Substitutions in a minibinder against a Bacteroidota glycosyl transferase

The target is a glycosyl transferase family 1 domain-containing protein from Bacteroidota.

Target sequence: MNKTILVFADWFEPGYKAGGPIRSCVHFVHQMKGEYNIYLITTDRDLNETSPYPNINVDQWIDYDKGVKVFYCSPQQLSWCHIRAQLKKINPDFIYLNSMYSRYFTIYPVLMQRLGLINSKIVLAPRGMLKESAVQFKSSKKKLFLTIFRQIRLHRKIHFHATDKTEENDVLKYFGSKVRLSLASNFPGIIKDYPGSIVKKENELSVIFIGRLHPVKNLDFLLRALQPVKGHVLLTIVGNAEDEEYTRHCKTITDEYPENIKVQFTGEIPNYNLPAIIAQHHIFALPTKGENFGHAIFESLSAGKPVVISDQTPWRNLGSIQAGWDISLQQPEKFSEVLQRFASFNQAEYNTWSYNAWQFAKGFVQKDDLKKIYNDLFS

Starting minibinder: MIRYGDFAAKEIDGTFYIYTRVNGRWVLFFSVPVDNPEKLRKQIIALLKLLDLVYDLDGGFEEFVRSFF

Backbone model:
């Protein structure tokens, strides 16, 4: 008889605006559904939306997938009493938390455990919220919160889930070396068969950028790097443009482009539509100042798209295997050089790098090791 | 009754009653019987501070997610 995991996630599909955390939870559920009975509680609306998801039955358990049930919780049902009632009814072996600061979906379950109101084991993934940059945002309140969290010993009965070595160190920094802590990377999406390469003509290049239009994703850096590139170039920019000042800055750069470079801004595209647009482009580019997992990078590689990224992601040494380039942000001219190289590729050269990109993504998916690590996390 | 911000606590016979303010009135938030009330009594102000801070952080959580992702 399979053990039961109750997952709390502030946002879940069909939502997409919270980005990577949604994808991480979706991939977790898909990969682990055969190992556990999975219940997931989430809100009934996407980040910053005032209306619930269309065509979703709220405030009831829905059969989401084989062995997986989801509860889309309305604001009226978000309460201590409701969450406790669900925990009592389900009586899960494990509770999997996906936020450090969520009132309803982290703090309440942790407090219930601390007060002896539930017996479930808690696994908490901070999801990057303990990074120094994240803690410094509204830092005085977060530092006070973390201090009180430790003072009443909430961390004592938590099994922390770090997704990389840096996050492991962040957990140790705030909660000490005696906490129970395991390192397990995020599940990538399912890898499919090689999709084949698309048509590539010499001196024609289509580039896709997927990311929120924010200084950390560094679109203006890409725009400047692209400016001297010769050939016919299409740049498609996919992402939230709510930062009006930054978006205007980026558009000003593109206003000065020569006629050989065309740019289109699509706005946000739901995650389920991203594969189709990625498939239409030759390469993916993201000179980010930092990325935890970089689901868009992996999804592009798995679609057979070479990538041009910074060295500030987990995806390294791509040049040596001809799958892409991971380049220091202190070397902006190397970005221009690599973009020019891709623009110059003929079909045979592009086919090689396209296949190598897919092979890299396929080789990354070590299913038996990662599933085993996650089974140990829930023990 | 011990108070901090919009939260208060009252102990009766080893059971702690936690209250929150709704429209100027104290409304029971939850109660918990404890085996060792002296231990919770020492930490009750910290608990009320955490609850008060968590209400304030909730709006900051969405803003944080927006700025990061």
């Amino acid at each position: 008889m399979n053990k039961t995991i109750l997952v709390f996630a502030d946002w879940f599909e069909p939502g997409y605006k919270a980005g990577g955390p949604i994808r991480s939870c979706v991939h977790f559920v898909h990969q682990m559904k055969g190992e556990y009975n999975i219940y997931l509680i989430t809100t009934d609306r996407d980040l910053n939306e005032t209306s619930p998801y269309p065509n979703i039955n709220v405030d009831q358990w829905i059969d989401y997938d084989k062995g997986v049930k989801v509860f889309y919780c309305s604001p009226q049902q978000l309460s201590w009493c409701h969450i406790r009632a669900q925990l009592k009814k389900i009586n899960p072996d494990f509770i999997y938390l996906n936020s450090m600061y969520s009132r309803y979906f982290t703090i309440y379950p942790v407090l219930m455990q601390r007060l002896g109101l539930i017996n479930s084991k808690i696994v908490l993934a901070p999801r990057g919220m303990l990074k120094e940059s994240a803690v410094q945002f509204k830092s005085s309140k977060k530092k006070l919160f973390l201090t009180i969290f430790r003072q009443i010993r909430l961390h004592r009965k938590i099994h922390f889930h770090a997704t990389d070595k840096t996050e492991e160190n962040d957990v140790l920094k705030y909660f000490g070396s005696k906490v129970r802590l395991s390192l397990a990377s995020n599940f990538p999406g399912i890898i499919k068969d090689y999709p084949g390469s698309i048509v590539k003509k010499e001196n024609e290049l289509s580039v896709i950028f997927i990311g929120r239009l924010h200084p950390v994703k560094n679109l203006d850096f890409l725009l400047r790097a692209l400016q001297p590139v010769k050939g016919h170039v299409l740049l498609t920019i996919v992402g939230n443009a709510e930062d009006e000042e930054y978006t205007r800055h980026c558009k000003t750069i593109t206003d000065e482009y020569p006629e050989n470079i065309k740019v289109q801004f699509t706005g946000e595209i739901p995650n389920y539509n991203l594969p189709a647009i990625i498939a239409q482009h030759h390469i993916f580019a993201l000179p980010t100042k930092g990325e935890n997992f970089g689901h868009a990078i992996f999804e592009s590689l798995s679609a057979g798209k070479p990538v041009v990224i910074s060295d500030q992601t987990p995806w390294r040494n791509l040049g040596s295997i001809q799958a892409g380039w991971d380049i220091s942000l202190q070397q902006p001219e190397k970005f221009s050089e690599v973009l020019q190289r891709f623009a110059s590729f003929n079909q045979a050269e592009y086919n090689t790098w396209s296949y190598n990109a897919w092979q890299f993504a396929k080789g990354f998916v070590q299913k038996d090791d990662l599933k085993k690590i996650y089974n140990d996390l829930f023990s | 009754m011990i108070r901090y911000g919009d939260f208060a606590a009252k102990e009766i016979d080893g059971t702690f009653y936690i209250y929150t303010r709704v429209n100027g009135r104290w409304v029971l938030f939850f109660s918990v019987p404890v085996d060792n009330p002296e231990k919770l009594r020492k930490q009750i102000i910290a608990l009320l501070k955490l609850l008060d801070l968590v209400y304030d952080l909730d709006g900051g959580f969405e803003e944080f997610v927006r700025s990061f992702f």

Every structure and binding outcome here comes from prediction, and none from measurement.

The D58N form of the binder is predicted to grip the target less tightly than the starting sequence, which serves as the template, the best design so far. Binder Asp58 lies in a loop against target Arg103. Asparagine keeps that contact and adds hydrogen bonds to the backbone of target Tyr101 and Arg103, while binder Phe61 loses target Ser99. Removing a negative charge beside an arginine may cost more than the new bonds return.

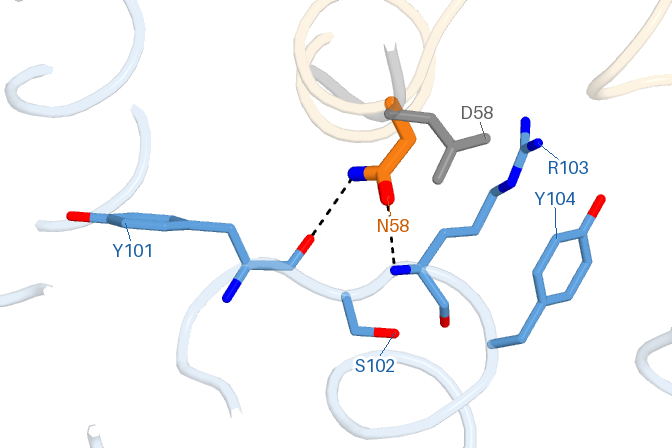
D58N beside target Tyr101, Ser102 and Arg103, with the old side chain gray, the new one orange and target residues blue. In every panel, a dashed line is a polar contact in that particular model; the text counts only contacts that most of the models share.

Once L53G is introduced, the modelled interaction weakens sharply. Leu53, in the binder's first helix, rests against target Lys141 and Leu144, whereas the glycine design has no reliable placement on the target. Glycine removes the nonpolar side chain and tends to destabilize helices, and either effect could be responsible.

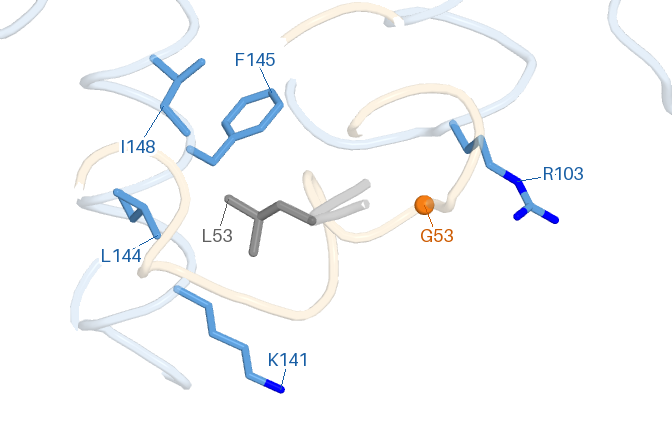
L53G laid onto the template's pose, near target Lys141, Leu144 and Phe145.

L47R+L53I in the binder greatly weakens predicted binding. In the template's first helix, Leu47 meets target Leu111, and Leu53 meets target Lys141 and Leu144. Arginine brings charge to a nonpolar contact, and isoleucine branches closer to the backbone than leucine. No dependable bound arrangement emerges, and the two effects cannot be separated.

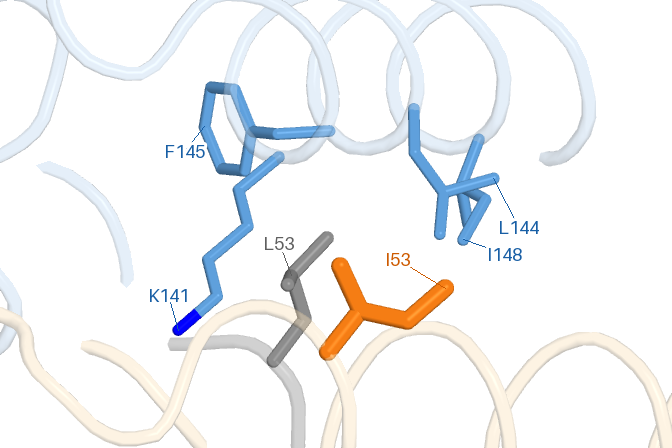
L53I laid onto the template's pose, near target Lys141, Leu144 and Phe145.

With L50Q+L57M, the binder's computed hold on the target loosens greatly. Both leucines belong to the first helix, Leu50 touching target Phe145 and Ile148, and Leu57 touching target Lys141 and Phe145. The new design cannot be placed with confidence. A polar glutamine on this hydrophobic surface is a plausible cause, though the more flexible methionine may contribute.

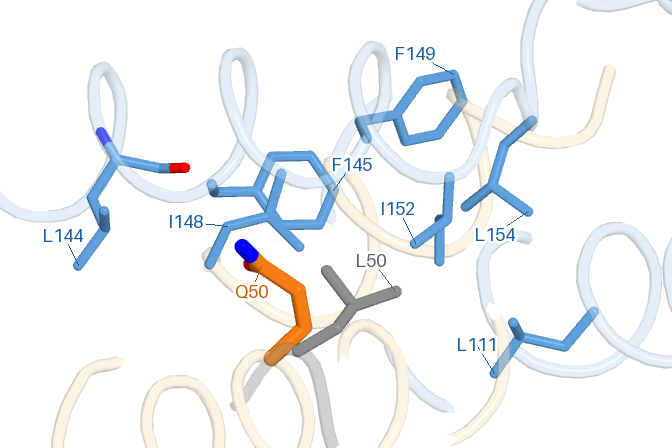
L50Q laid onto the template's pose, near target Phe145, Ile148 and Phe149.

The complex formed by the target and the binder bearing F30M is predicted to be much looser than with the template. Phe30, on the binder's fourth strand, lies against target Trp80 and Leu115, and the methionine design finds no convincing position. Since methionine is also nonpolar, the flat, rigid ring appears to matter beyond its hydrophobicity.

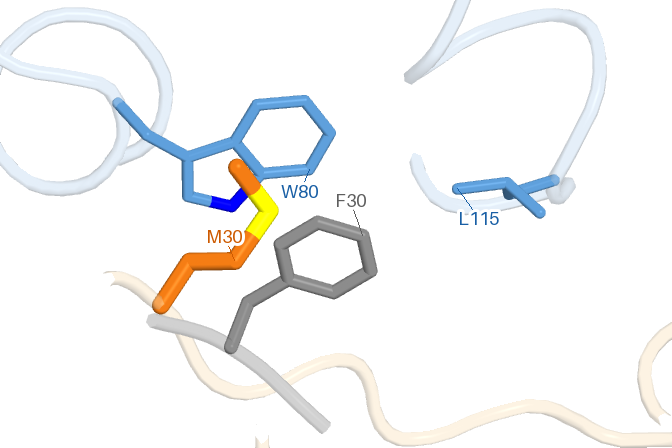
F30M beside target Trp80 and Leu115.

The A46R+E62P form is expected to grip the target less tightly. Ala46, in the binder's first helix, only grazes target Ile148, Gln151 and Ile152; arginine contacts the latter two and hydrogen-bonds to Gln151. In the binder's loop, however, Glu62 rests on target Trp11 and Leu47, while proline merely brushes Leu47. The binder shifts, and its Gln43 loses a hydrogen bond to target Arg114. Either the added bulk or the stiffened loop could be the cause.

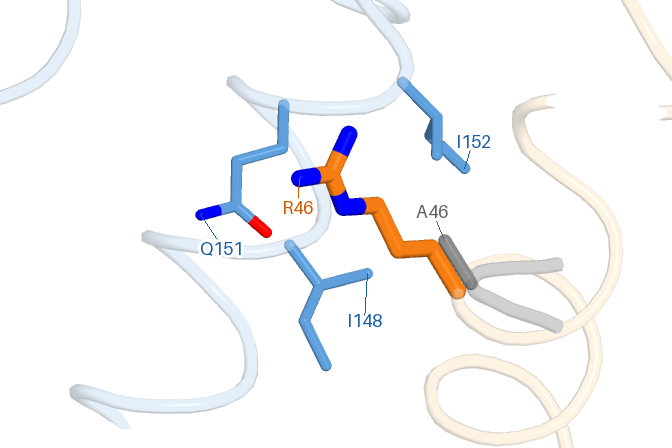
A46R beside target Ile148, Gln151 and Ile152.

Once R66K+S67D is introduced, the predicted interaction persists essentially unaltered, and the template stays. In the binder's second helix, Lys66 keeps the backbone hydrogen bond to target Arg212 but gives up the arginine's contacts with target Leu47 and Asn48. Binder Asp67 loses the serine's backbone bond to Arg212. These lost contacts seem to contribute little, unless the substitutions offset each other.

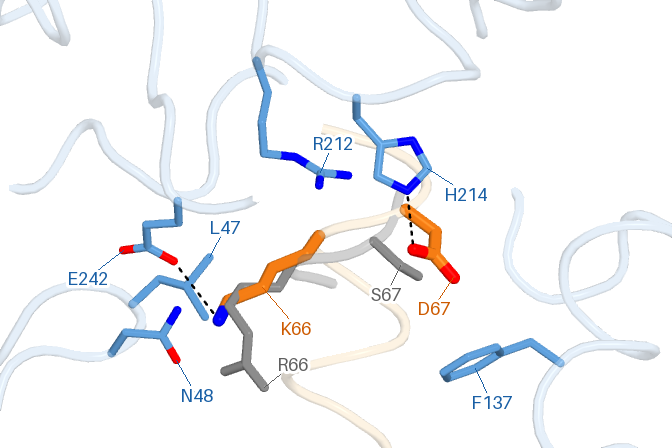
R66K+S67D near target Leu47, Asn48 and Arg212.

E62D+R66F in the binder strengthens predicted binding. The shorter Asp62 in the loop keeps target Leu47 but leaves Trp11. In the second helix, Phe66 also keeps target Leu47, and trades the contact with Asn48 and the bond to Arg212 for packing against Ala18. Binder Val65 gains target Met129, although several nearby contacts disappear. The ring may suit this nonpolar patch better than arginine, but neither substitution is tested alone. Both enter the template.

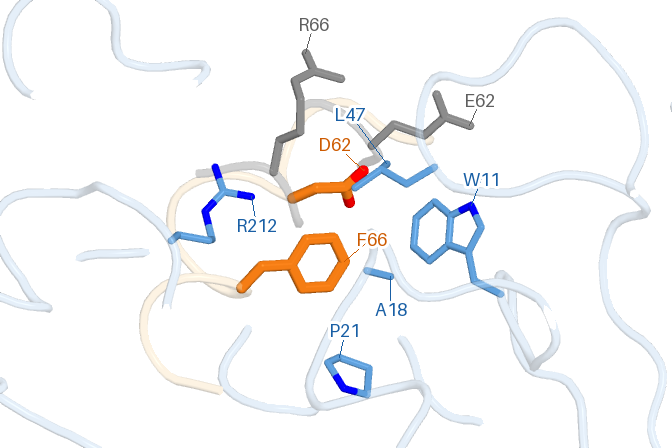
E62D+R66F near target Trp11, Ala18 and Leu47, with the old binder laid onto the new pose.

With E63Y, the modelled hold of this new template loosens greatly. Glutamate and tyrosine at this binder loop position both make only glancing contact with target Arg212. Farther away, binder Leu47 and Leu50 gain contacts while Val32 and Gln43 lose some. These changes do not explain so large a loss.

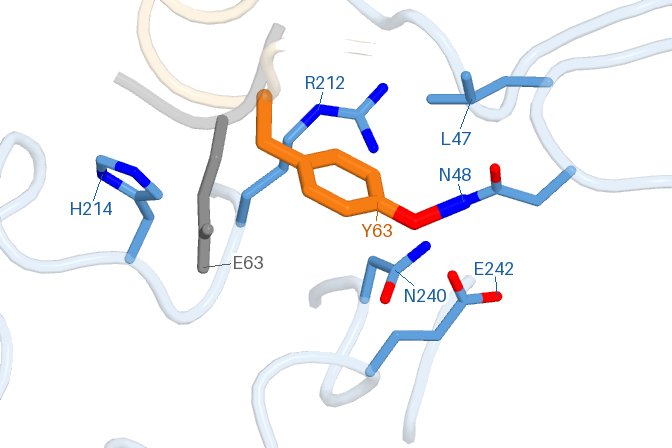
E63Y near target Arg212, His214 and Glu242.

The complex with the binder bearing F61R is expected to be looser than with the template. Phe61, in the binder's loop, lies against target Met129, whereas arginine meets target Leu47 instead. The binder shifts, and its Asp58 loses a salt bridge to target Arg103. The ring probably anchors the loop on a nonpolar site that a charged side chain suits poorly.

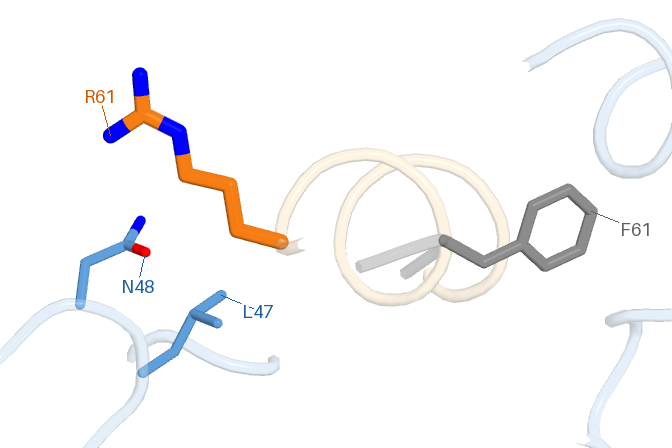
F61R near target Leu47 and Asn48, with the old binder laid onto the new pose.

The L40F+D56E form is predicted to grip the target about as tightly as the template, and is not carried forward. Both positions lie in the binder's first helix. Phe40 touches target Leu115 as leucine does, and Glu56 keeps the salt bridge to target Lys141 while losing the aspartate's packing against it. Preserving the chemistry at each site may be sufficient.

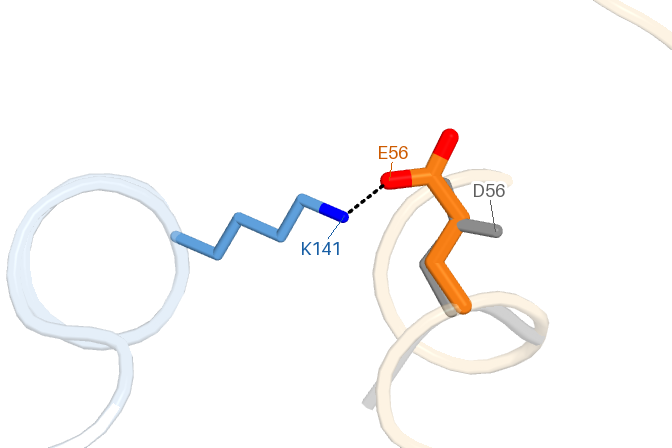
D56E beside target Lys141.

Once F29D is introduced, the computed interaction strengthens. Phe29, on the binder's fourth strand, lies against target Trp80 and Tyr108. Aspartate gives up Trp80 but stays against Tyr108, hydrogen-bonds to it and forms a salt bridge with target Arg103. Binder Phe7 and Thr20 also engage that arginine, while binder Phe30 exchanges target Leu115 for Tyr108. A carboxylate that pairs with both a positive charge and a hydroxyl apparently suits this site better than a ring. F29D joins the template.

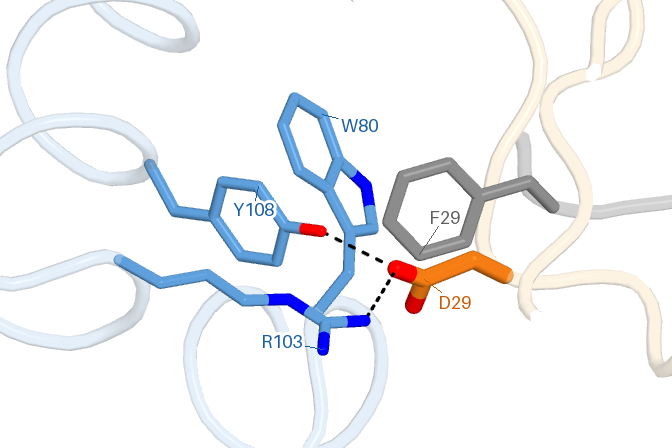
F29D beside target Trp80, Arg103 and Tyr108.

D35P+A46P in the binder strengthens modelled binding. Loop position 35 makes no lasting target contact as either residue. In the first helix, Pro46 settles against target Ile152, which alanine only skims. Binder Val32 regains target Leu117, while binder Thr20 loses its bond to Arg103. Proline often disrupts helices, but here it seems tolerated. The gain could reflect its compact packing, a stiffer loop or both, and the pair is carried forward.

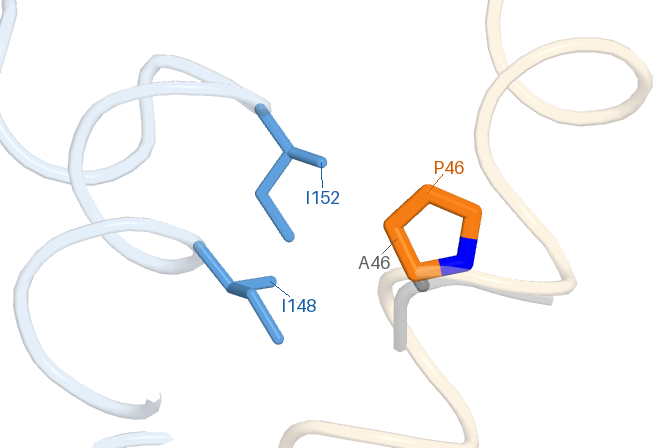
A46P beside target Ile148 and Ile152.

With L50F+F69L, the binder's predicted hold loosens greatly. Phe50, in the first helix, keeps the leucine's contacts with target Ile107, Phe145, Ile148 and Phe149 and reaches Ile152 and Leu154, but binder Gln43 and Pro46 lose Ile152. At the binder's end, Leu69 gives up the phenylalanine's contact with target Pro21. Crowding along the helix, loss of the terminal ring or both may outweigh the added contacts.

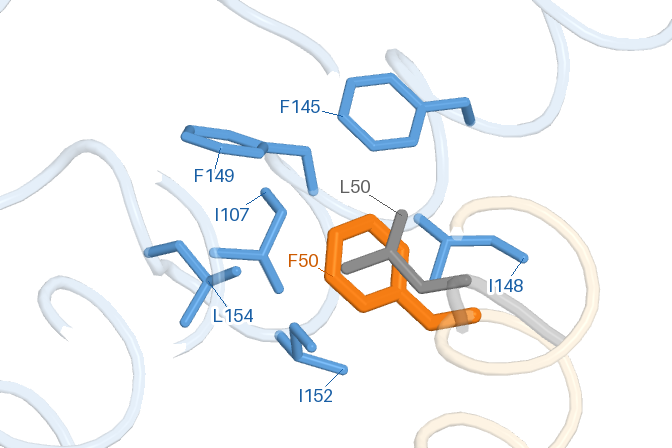
L50F among target Ile107, Phe145, Phe149 and Ile152.

The complex with the binder bearing S31D+D56E is predicted to be much the same as with the template, which is retained. Position 31, on the binder's fourth strand, has no consistent target contact before or after. Binder Glu56 loses the aspartate's backbone hydrogen bond to target Lys138 and its packing against Lys141, but again preserves the salt bridge, which may be the more useful interaction.

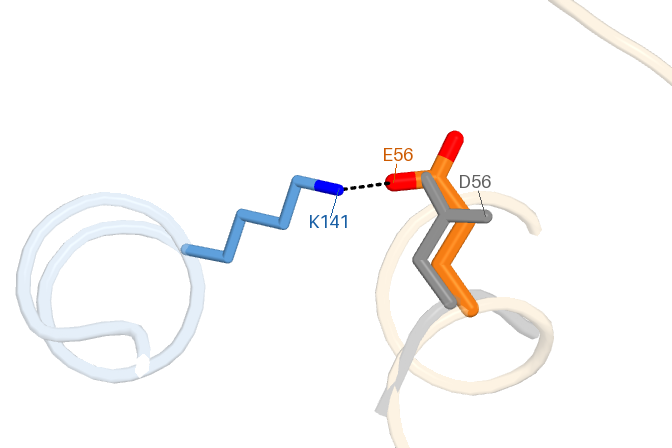
D56E beside target Lys141.

The best design overall carries F29D+D35P+A46P+E62D+R66F and is predicted to bind far better than the start, with a confidently modelled interface.

Its sequence: MIRYGDFAAKEIDGTFYIYTRVNGRWVLDFSVPVPNPEKLRKQIIPLLKLLDLVYDLDGGFDEFVFSFF

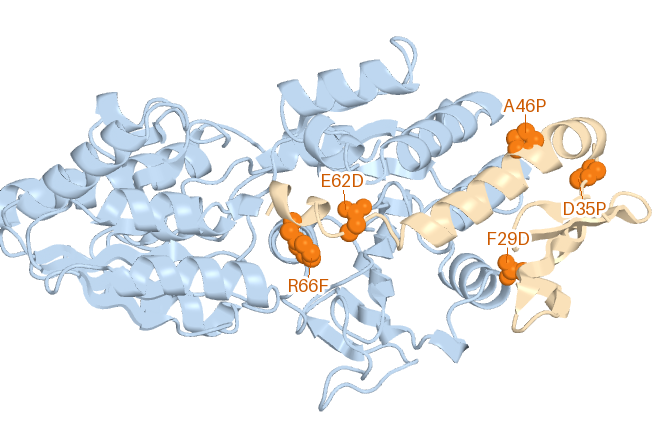
The final complex, with the target pale blue, the binder pale orange and side chains that differ from the start as orange spheres.

The predictions favor a binder whose first helix presents leucines at 47, 50, 53 and 57 to the target's hydrophobic surface around Leu111, Phe145 and Ile148. On the binder's strand, they favor an aromatic ring at 30 against target Trp80, next to an aspartate at 29 that pairs with target Arg103 and Tyr108. In the binder's loop, they prefer aspartate to asparagine at 58, phenylalanine to arginine at 61 and, for unclear reasons, glutamate to tyrosine at 63. Either acid at binder position 56 appears to serve target Lys141. Binder Asp62 with Phe66, and Pro35 with Pro46, are supported only as pairs.

The predictions disfavor stripping the side chain from binder Leu53 or replacing the ring of Phe30 with methionine. Less certainly, because the substitutions come in pairs, they also argue against polar or charged residues on the leucine face, extra bulk at 46 or 50, proline at 62 and loss of the ring at 69.